Shaping a minibinder against Cohnella CheW

The starting design is a 93-residue minibinder, rich in arginine, with no dependable placement on its target, the chemotaxis protein CheW from Cohnella. All structures and binding changes here are computed from predicted interfaces, not measured.

Target: MHDEREQYVECGLAGQRYAIRISEIQEIIRMQRITPLPEAPYYVQGITGLRGSILPVVCLRKLFGIPEKTEDKRTRIVVVQHGTASLGIIVDHVSSVLTFEQIQTTEGSLNRQQSSLIAIGKHADGLFGIISMDKVMESLYA

Starting design: RRRRRRRRSLAQRLKRAFERFERLYRRRNRRRNRRARRRNRRRAYRFDELLFHLLKRMMKKLLKALDDGGDEKTPKKFRTFRRILRALGAILR

Predicted starting complex, target first:
């Protein structure tokens, strides 16, 4: 019973704390060569190869409208899987695996700034914005 | 006169490259969809749709930029995009 709670991976972005369901994460890799795509949407960094496949890579700072920073040794690509599709998400760093005692959905998605933030996770040391990979994927189709 | 011909040639080469890629993409999806139907499942490859959607949107933007006169970087952007389509097509084969 106690370990039945869904696990999340903590991701950092501009000093703010976010979380992604671990079941959506395929793997976490260091930054690697990303081939830019001409005329792609601003937040699409490009494409990169991973184990014989090609995946698009999105910069989460750009998607969230956060000022860019120069990548450093902590910068990671979180490879997420949704259905049969894979997508790379650039984050400032990846920290820990958490569970939340309480998850509070944002009612009606009234967060006009970040539609992909669908809930708040409450943990002993603070609050985390929970990112929906479904919503991120939807923004790429928009 | 020579510039207009060059622009038409760039557009035609891009359109042909995308058509070849689209045929490979659609052929690959038909094989995958037949497998899904045989297993009585309704899933489609959403990631393939996402990448295809992005590439199609990018092609449209490149063609529009060329129609608007383009700039000195336009031919390189077209060459880069065609190279990407060729590489992706090879993966689909």
């Amino acid at each position: 019973m106690h370990d039945e709670r869904e696990q999340y991976v903590e991701c950092g972005l501009a000093g703010q704390r976010y979380a992604i369901r671990i079941s959506e994460i395929q793997e976490i890799i260091r930054m690697q060569r990303i081939t830019p795509l001409p005329e792609a949407p601003y937040y699409v960094q490009g494409i990169t190869g991973l184990r014989g496949s090609i995946l698009p890579v999105v910069c989460l700072r750009k998607l969230f409208g956060i000022p860019e920073k120069t990548e450093d040794k902590r910068t990671r690509i979180v490879v997420v899987q949704h259905g049969t599709a894979s997508l790379g998400i650039i984050v400032d760093h990846v920290s820990s695996v958490l569970t939340f005692e309480q998850i509070q959905t944002t009612e009606g998605s009234l967060n006009r700034q970040q539609s992909s933030l669908i809930a708040i996770g409450k943990h002993a040391d603070g609050l985390f914005g929970i990112i929906s990979m479904d919503k991120v994927m939807e923004s790429l189709y928009a | 006169r020579r510039r207009r011909r060059r622009r038409r040639s760039l557009a035609q080469r891009l359109k042909r490259a995308f058509e070849r890629f689209e045929r490979l993409y659609r052929r690959r999806n038909r094989r995958r969809n037949r497998r899904a139907r045989r297993r009585n499942r309704r899933r489609a490859y959403r990631f393939d749709e996402l990448l295809f959607h992005l590439l199609k949107r990018m092609m449209k933007k490149l063609l529009k930029a060329l129609d608007d006169g383009g700039d000195e970087k336009t031919p390189k952007k077209f060459r880069t995009f065609r190279r990407i389509l060729r590489a992706l097509g090879a993966i689909l084969r």

Each design makes replacements in the incumbent, the best binder so far.

Does Phe47 to Trp, in a binder loop, undermine the starting design? No, it is predicted to keep pace. Phe47 had no reliable placement, while Trp47 lies against the target's Val80, Gln81, His82, Ala85, Met133 and Met137 and hydrogen-bonds to Asp134. These contacts bring no clear advantage, so the start remains the incumbent.

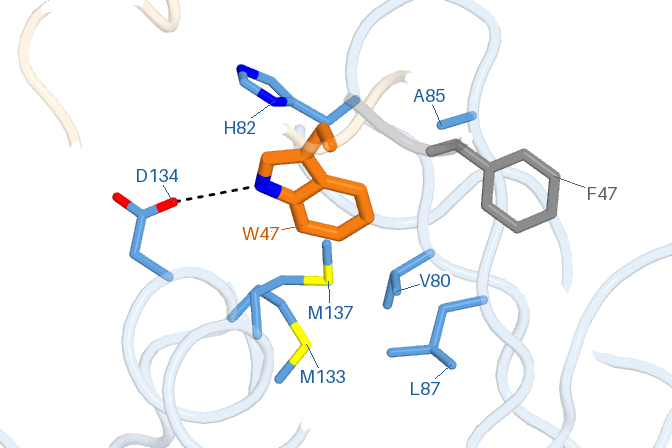
Phe47 to Trp near the target's His82, Asp134 and Met137, with the old side chain gray, the new one orange and target residues blue. Each close-up shows one of several predicted models, with close polar atoms joined by dashes; the text counts only contacts that most of the models share.

What is the expected affinity change for Leu50 to Ile in the binder's second helix, with Leu88 to Phe in its third? A decrease. Both replacements stay hydrophobic while changing shape, but neither this design nor the incumbent settles on the target, so contacts cannot explain the loss. Both leucines stay.

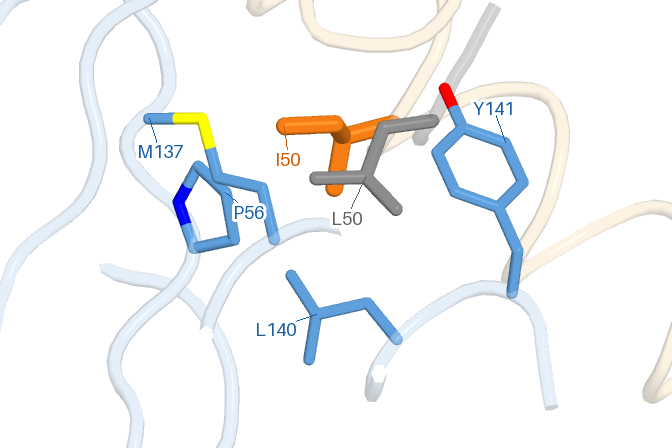
Leu50 to Ile, with the target's Pro56, Met137, Leu140 and Tyr141.

Do Leu50 to Pro and Met58 to Trp, both in the second helix, damage binding? They do; modelled binding suffers, and the pair is dropped. Again there is no trustworthy pose to read. Proline can disrupt a helix and tryptophan needs much more room than methionine, so either could be responsible.

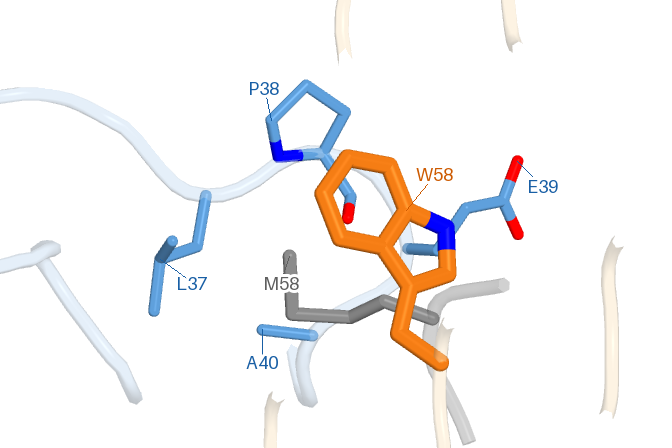
Met58 to Trp, with the target's Leu37, Pro38, Glu39 and Ala40.

In which direction does Phe47 to Met push binding? Upward, by prediction, and this design becomes the incumbent. The binder now takes a definite position, although Met47 itself only grazes the target's Ile54. Perhaps exchanging a rigid ring for a flexible chain lets the neighboring residues settle.

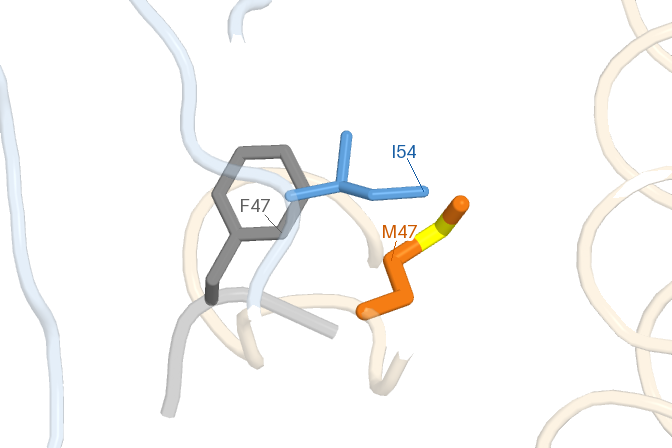
Phe47 to Met beside the target's Ile54.

Does Leu50 to Tyr cost anything in binding? Yes, a loss is predicted. In the incumbent, Leu50 nestles among the target's Pro56, Leu87, Leu140 and Tyr141, and with tyrosine the pose becomes uncertain. This hydrophobic pocket probably fits leucine better than a longer ring with a polar tip. Leu50 is retained.

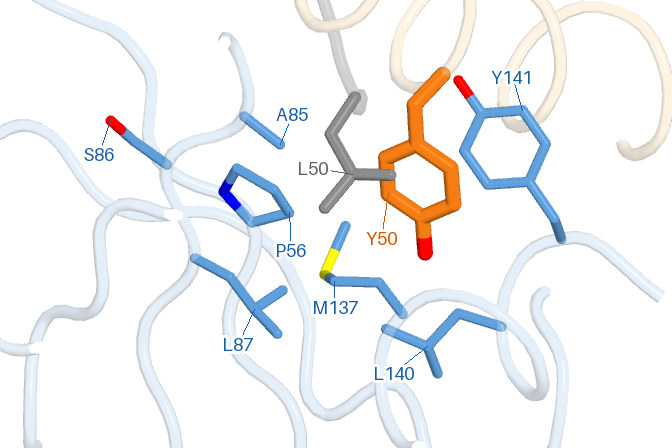
Leu50 to Tyr among the target's Pro56, Leu87, Leu140 and Tyr141.

Is the design with Glu49 to Asp in the second helix and Ile84 to Met in the third a worse binder than the incumbent? Yes, it is predicted to be far worse, and is discarded. Glu49 hydrogen-bonded to the target's Thr84 and touched Ala85, while the binder's Ile84 rested on the target's Leu37 and Pro38. Now no clear pose emerges. Aspartate's shorter reach or methionine's different shape may be at fault.

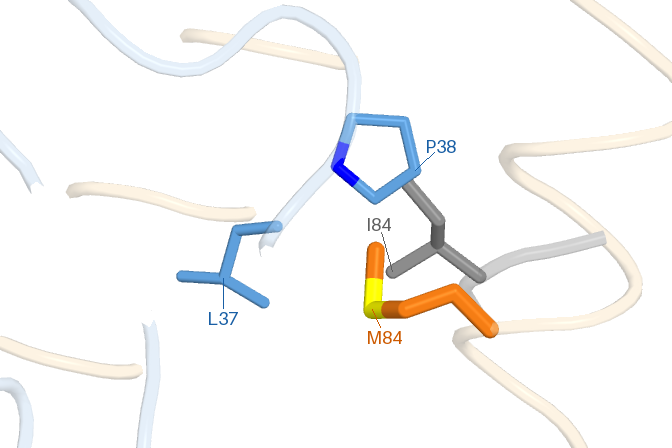
Ile84 to Met, with the target's Leu37 and Pro38.

Do Tyr45 to Met in the loop and Met58 to Ile undermine what the incumbent does well? No, they are predicted to build on it, and both are carried forward. Met45 lies on the target's Gly52 and Ile54, as tyrosine did. Ile58 keeps methionine's contacts with the target's Glu39 and Ala40 and adds Leu37. The binder's Leu54 also reaches Leu37, and its Lys61 forms a salt bridge with Glu39, though its Leu51 leaves the target's Pro56. A snugger fit around this target loop may explain the gain, but neither replacement can claim it alone.

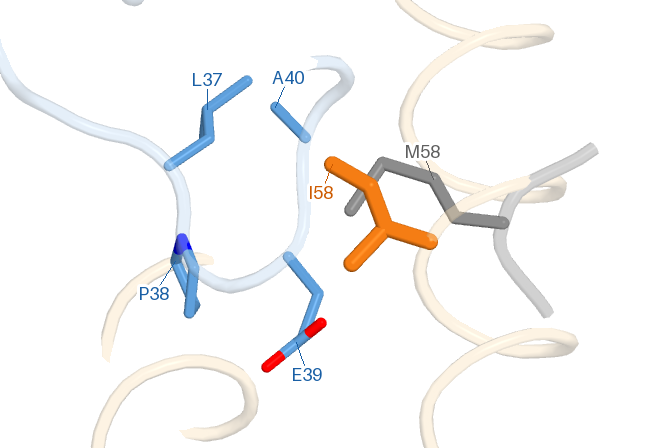
Met58 to Ile, with the target's Leu37, Pro38, Glu39 and Ala40.

How is affinity expected to change with Leu50 to Ile and Leu54 to Val, a turn apart in the second helix? It falls sharply, and the incumbent stands. Leu50 filled its pocket and Leu54 met the target's Leu37, but the new design has no dependable placement. Isoleucine and valine branch close to the backbone, and valine is shorter, so they may not reach where the leucines did.

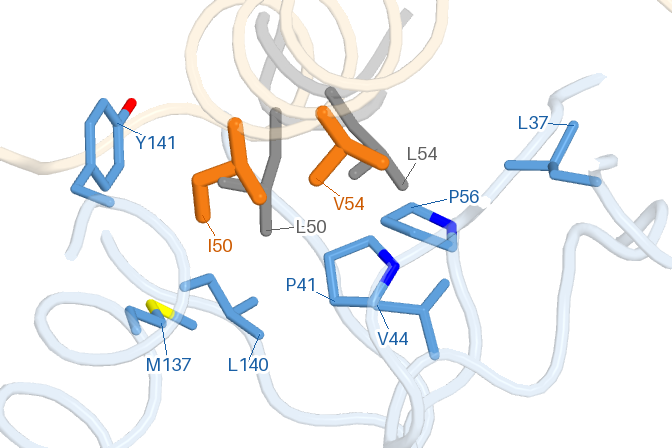
Leu50 to Ile and Leu54 to Val, with the target's Leu37, Pro56, Leu140 and Tyr141.

Do Ile58 to Arg and Leu88 to Tyr damage binding? They do; computed binding suffers badly, and neither is kept. Ile58 sat against the target's Leu37, Glu39 and Ala40, and Leu88 against its Ile54. The pose is now unresolved. Although arginine might seem a partner for Glu39, both replacements put larger, more polar groups where compact hydrophobic ones fitted, a plausible reason for the loss.

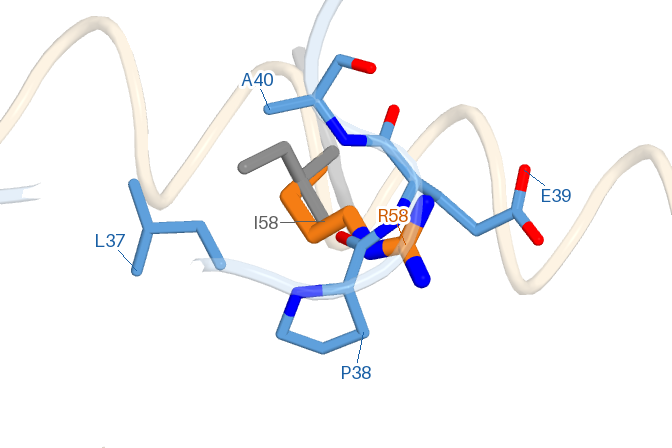
Ile58 to Arg, with the target's Leu37, Pro38, Glu39 and Ala40.

Which way do Glu49 to Ile and, in the third helix, Phe81 to Ile push binding? Downward, in the prediction, so the incumbent stays. Ile49 touches the target's Ala85 but cannot make glutamate's hydrogen bond to Thr84. Ile81 meets the target's Pro38, as phenylalanine did. The binder's Met45 and Leu50 gain contacts, apparently too little to offset the lost bond or the smaller side chain at 81.

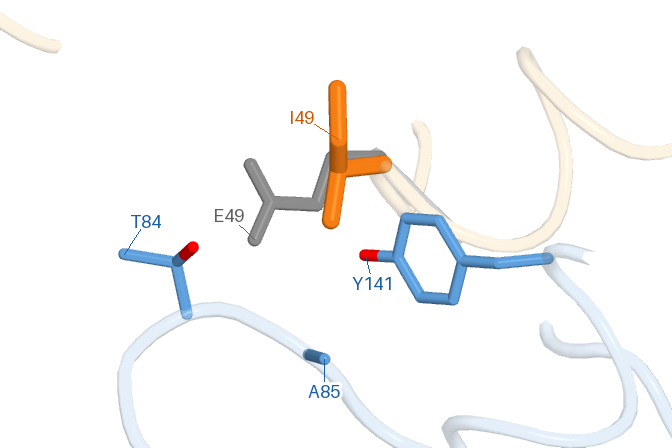
Glu49 to Ile, with the target's Thr84, Ala85 and Tyr141.

Is there a cost to Arg46 to Lys in the loop together with Lys77 to Phe in the third helix? Yes, a large predicted one, and the pair is set aside. Arg46 made backbone-to-backbone hydrogen bonds with the target's Gly52 and Ile54, plus a hydrogen bond to Ser53, whereas Lys46 rests on the target's Thr84. Phe77 touches the target's Pro38 but gives up lysine's salt bridge with Glu39. The lost polar links seem to outweigh some new packing by the binder's Leu50 and Leu54.

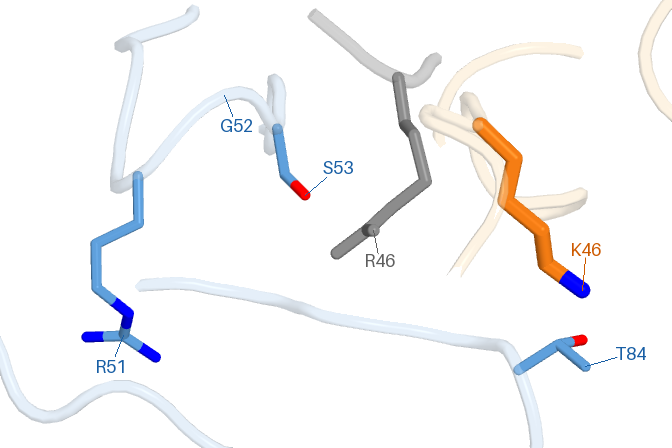
Arg46 to Lys, with the target's Gly52, Ser53 and Thr84.

Does the design with Met47 to Val and, in the second helix, Ala65 to Gln bind worse than the incumbent? No, it is predicted to bind better, and takes over. Val47 only brushes the target's Ile54, where methionine had come to pack. Ala65 had no lasting contact, but Gln65 lies against the target's Glu39 and hydrogen-bonds to it. The binder's Asp48 also meets the target's Leu55. Glutamine's reach is an appealing explanation, though valine may contribute.

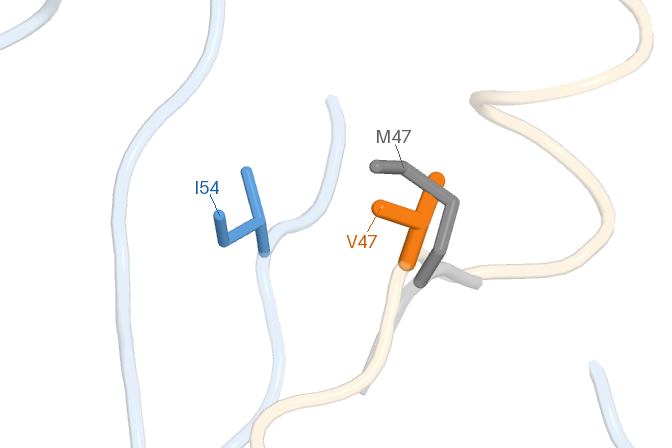
Met47 to Val beside the target's Ile54.

Do Leu50 to Arg and Arg57 to Leu, both in the second helix, undermine the incumbent? Yes, predicted binding weakens, and both are rejected. Arg50 keeps the target's Met137 and Leu140 and adds Ala85, but loses Pro56, Leu87 and Tyr141. Leu57 touches Tyr141 but cannot replace arginine's hydrogen bonds to the target backbone at Ser139 and Leu140. The binder's Glu49 and Lys61 lose their polar links too. The exchange seems to put charge in a hydrophobic pocket while removing a useful hydrogen-bond donor.

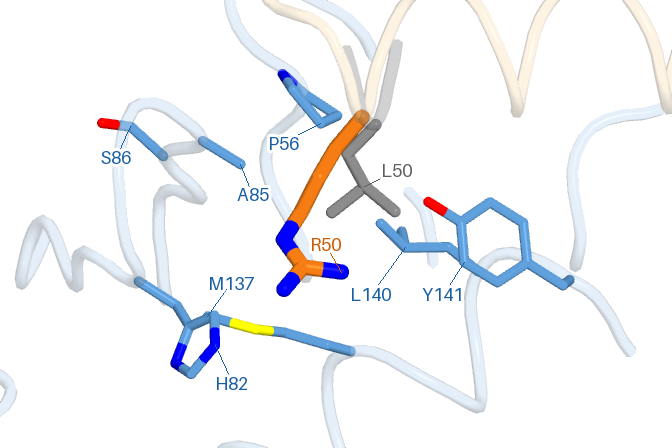
Leu50 to Arg, with the target's Pro56, Ala85, Met137, Leu140 and Tyr141.

What affinity change is expected from Arg46 to Lys with Gln65 to Lys? None to speak of, so the incumbent remains. Lys46 lacks arginine's backbone bonds to the target's Gly52 and Ile54, while Lys65 trades glutamine's hydrogen bond to the target's Glu39 for a salt bridge. These effects may cancel. Since Lys46 is tolerated here, suspicion for the earlier large loss shifts toward Phe77, although the surrounding sequence differs.

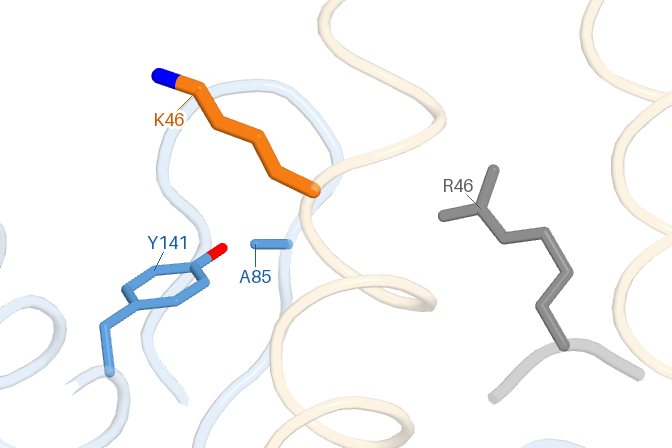
Arg46 to Lys, with the target's Ala85 and Tyr141.

Do Arg46 to Ile and Phe81 to Leu damage binding? They don't; modelled binding improves, making this the incumbent. Ile46 keeps the backbone bond to the target's Ile54 but not to Gly52. Leu81 scarcely reaches the target's Pro38, which the binder's Lys77 now contacts. The binder's Lys61 loses a bond to the target's Glu39 backbone, and its Ile91 leaves the target's Ile54. The contacts do not explain the gain, though isoleucine's preference for an extended backbone might suit the loop's pairing.

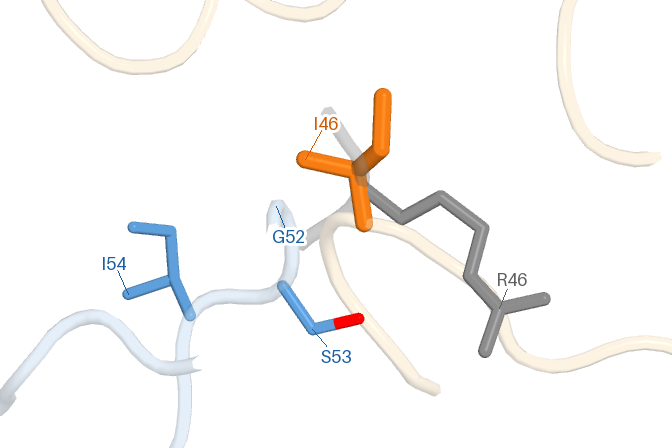
Arg46 to Ile, with the target's Gly52, Ser53 and Ile54.

Where do Glu49 to Asp and Gln65 to Ser push binding? Downward, by prediction, and neither is adopted. Glu49 by now only skimmed the target's Tyr141, and Asp49 similarly skims Thr84. Ser65 loses glutamine's packing and hydrogen bond with the target's Glu39, presumably because it is too short. That is the clearer structural loss, but aspartate could share the blame.

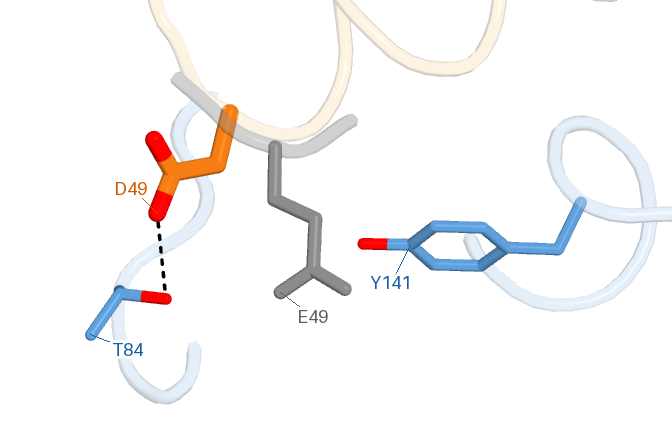
Glu49 to Asp, with the target's Thr84 and Tyr141.

Do Asp48 to Leu in the loop and Ile84 to Phe cost any binding? Yes, a great deal is predicted to be lost, and the incumbent stands. Asp48 touched the target's Ala85 and hydrogen-bonded to the backbone of Ser86, while the binder's Ile84 lay on the target's Leu37. No reliable pose remains. Leucine's side chain cannot hydrogen-bond, and phenylalanine may crowd its site.

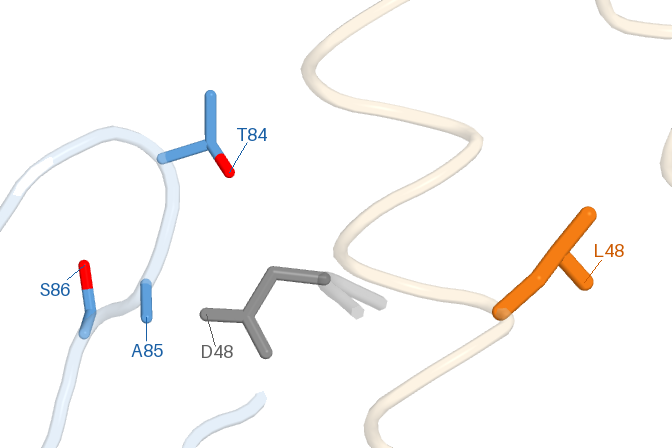
Asp48 to Leu, with the target's Thr84, Ala85 and Ser86.

The best design overall carries Tyr45 to Met, Arg46 to Ile, Phe47 to Val, Met58 to Ile, Ala65 to Gln and Phe81 to Leu. It is predicted to bind far better than the start, with a confidently modelled interface.

Final design: RRRRRRRRSLAQRLKRAFERFERLYRRRNRRRNRRARRRNRRRAMIVDELLFHLLKRIMKKLLKQLDDGGDEKTPKKFRTLRRILRALGAILR

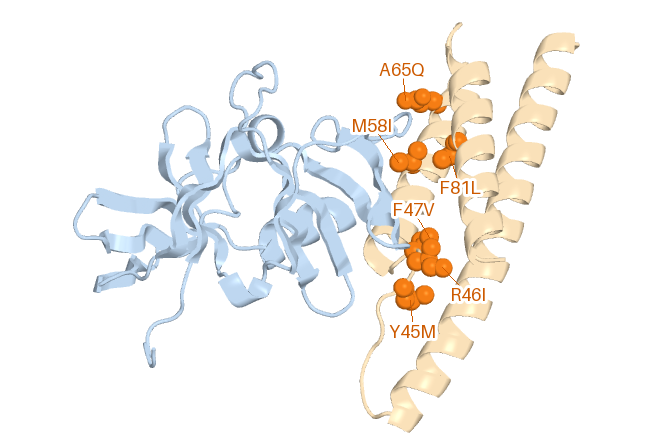
The final complex, with the target pale blue, the binder pale orange and side chains that differ from the start as orange spheres.

What does this target want from a binder? The predictions favor leucine at binder position 50, in the pocket formed by the target's Pro56, Ala85, Leu87, Leu140 and Tyr141. Beside it, the binder's His53 and Arg57 donate hydrogen bonds to the target backbone from Ser139 to Tyr141. Medium-sized aliphatic side chains suit the other hydrophobic patches: the binder's Leu54, Ile58 and Ile84 on the target's Leu37, and its Leu51 and Leu88 on the target's Ile54.

Around the target's Glu39, the predictions favor long polar or positive side chains, with lysine at 61 and 77 and glutamine or lysine at 65. In the binder loop, they favor backbone hydrogen bonds from Met45 and Ile46 to the target's Ser53 and Ile54, a nonaromatic residue at 47, and aspartate at 48 to meet the Ser86 backbone.

They disfavor moving away from Leu50, shortening Glu49 or Gln65, putting bulkier groups at 58, 84 or 88, and trading the polar side chains at 48, 57 or 77 for hydrophobic ones. Most of these preferences come from paired replacements, so they are less certain for any single position.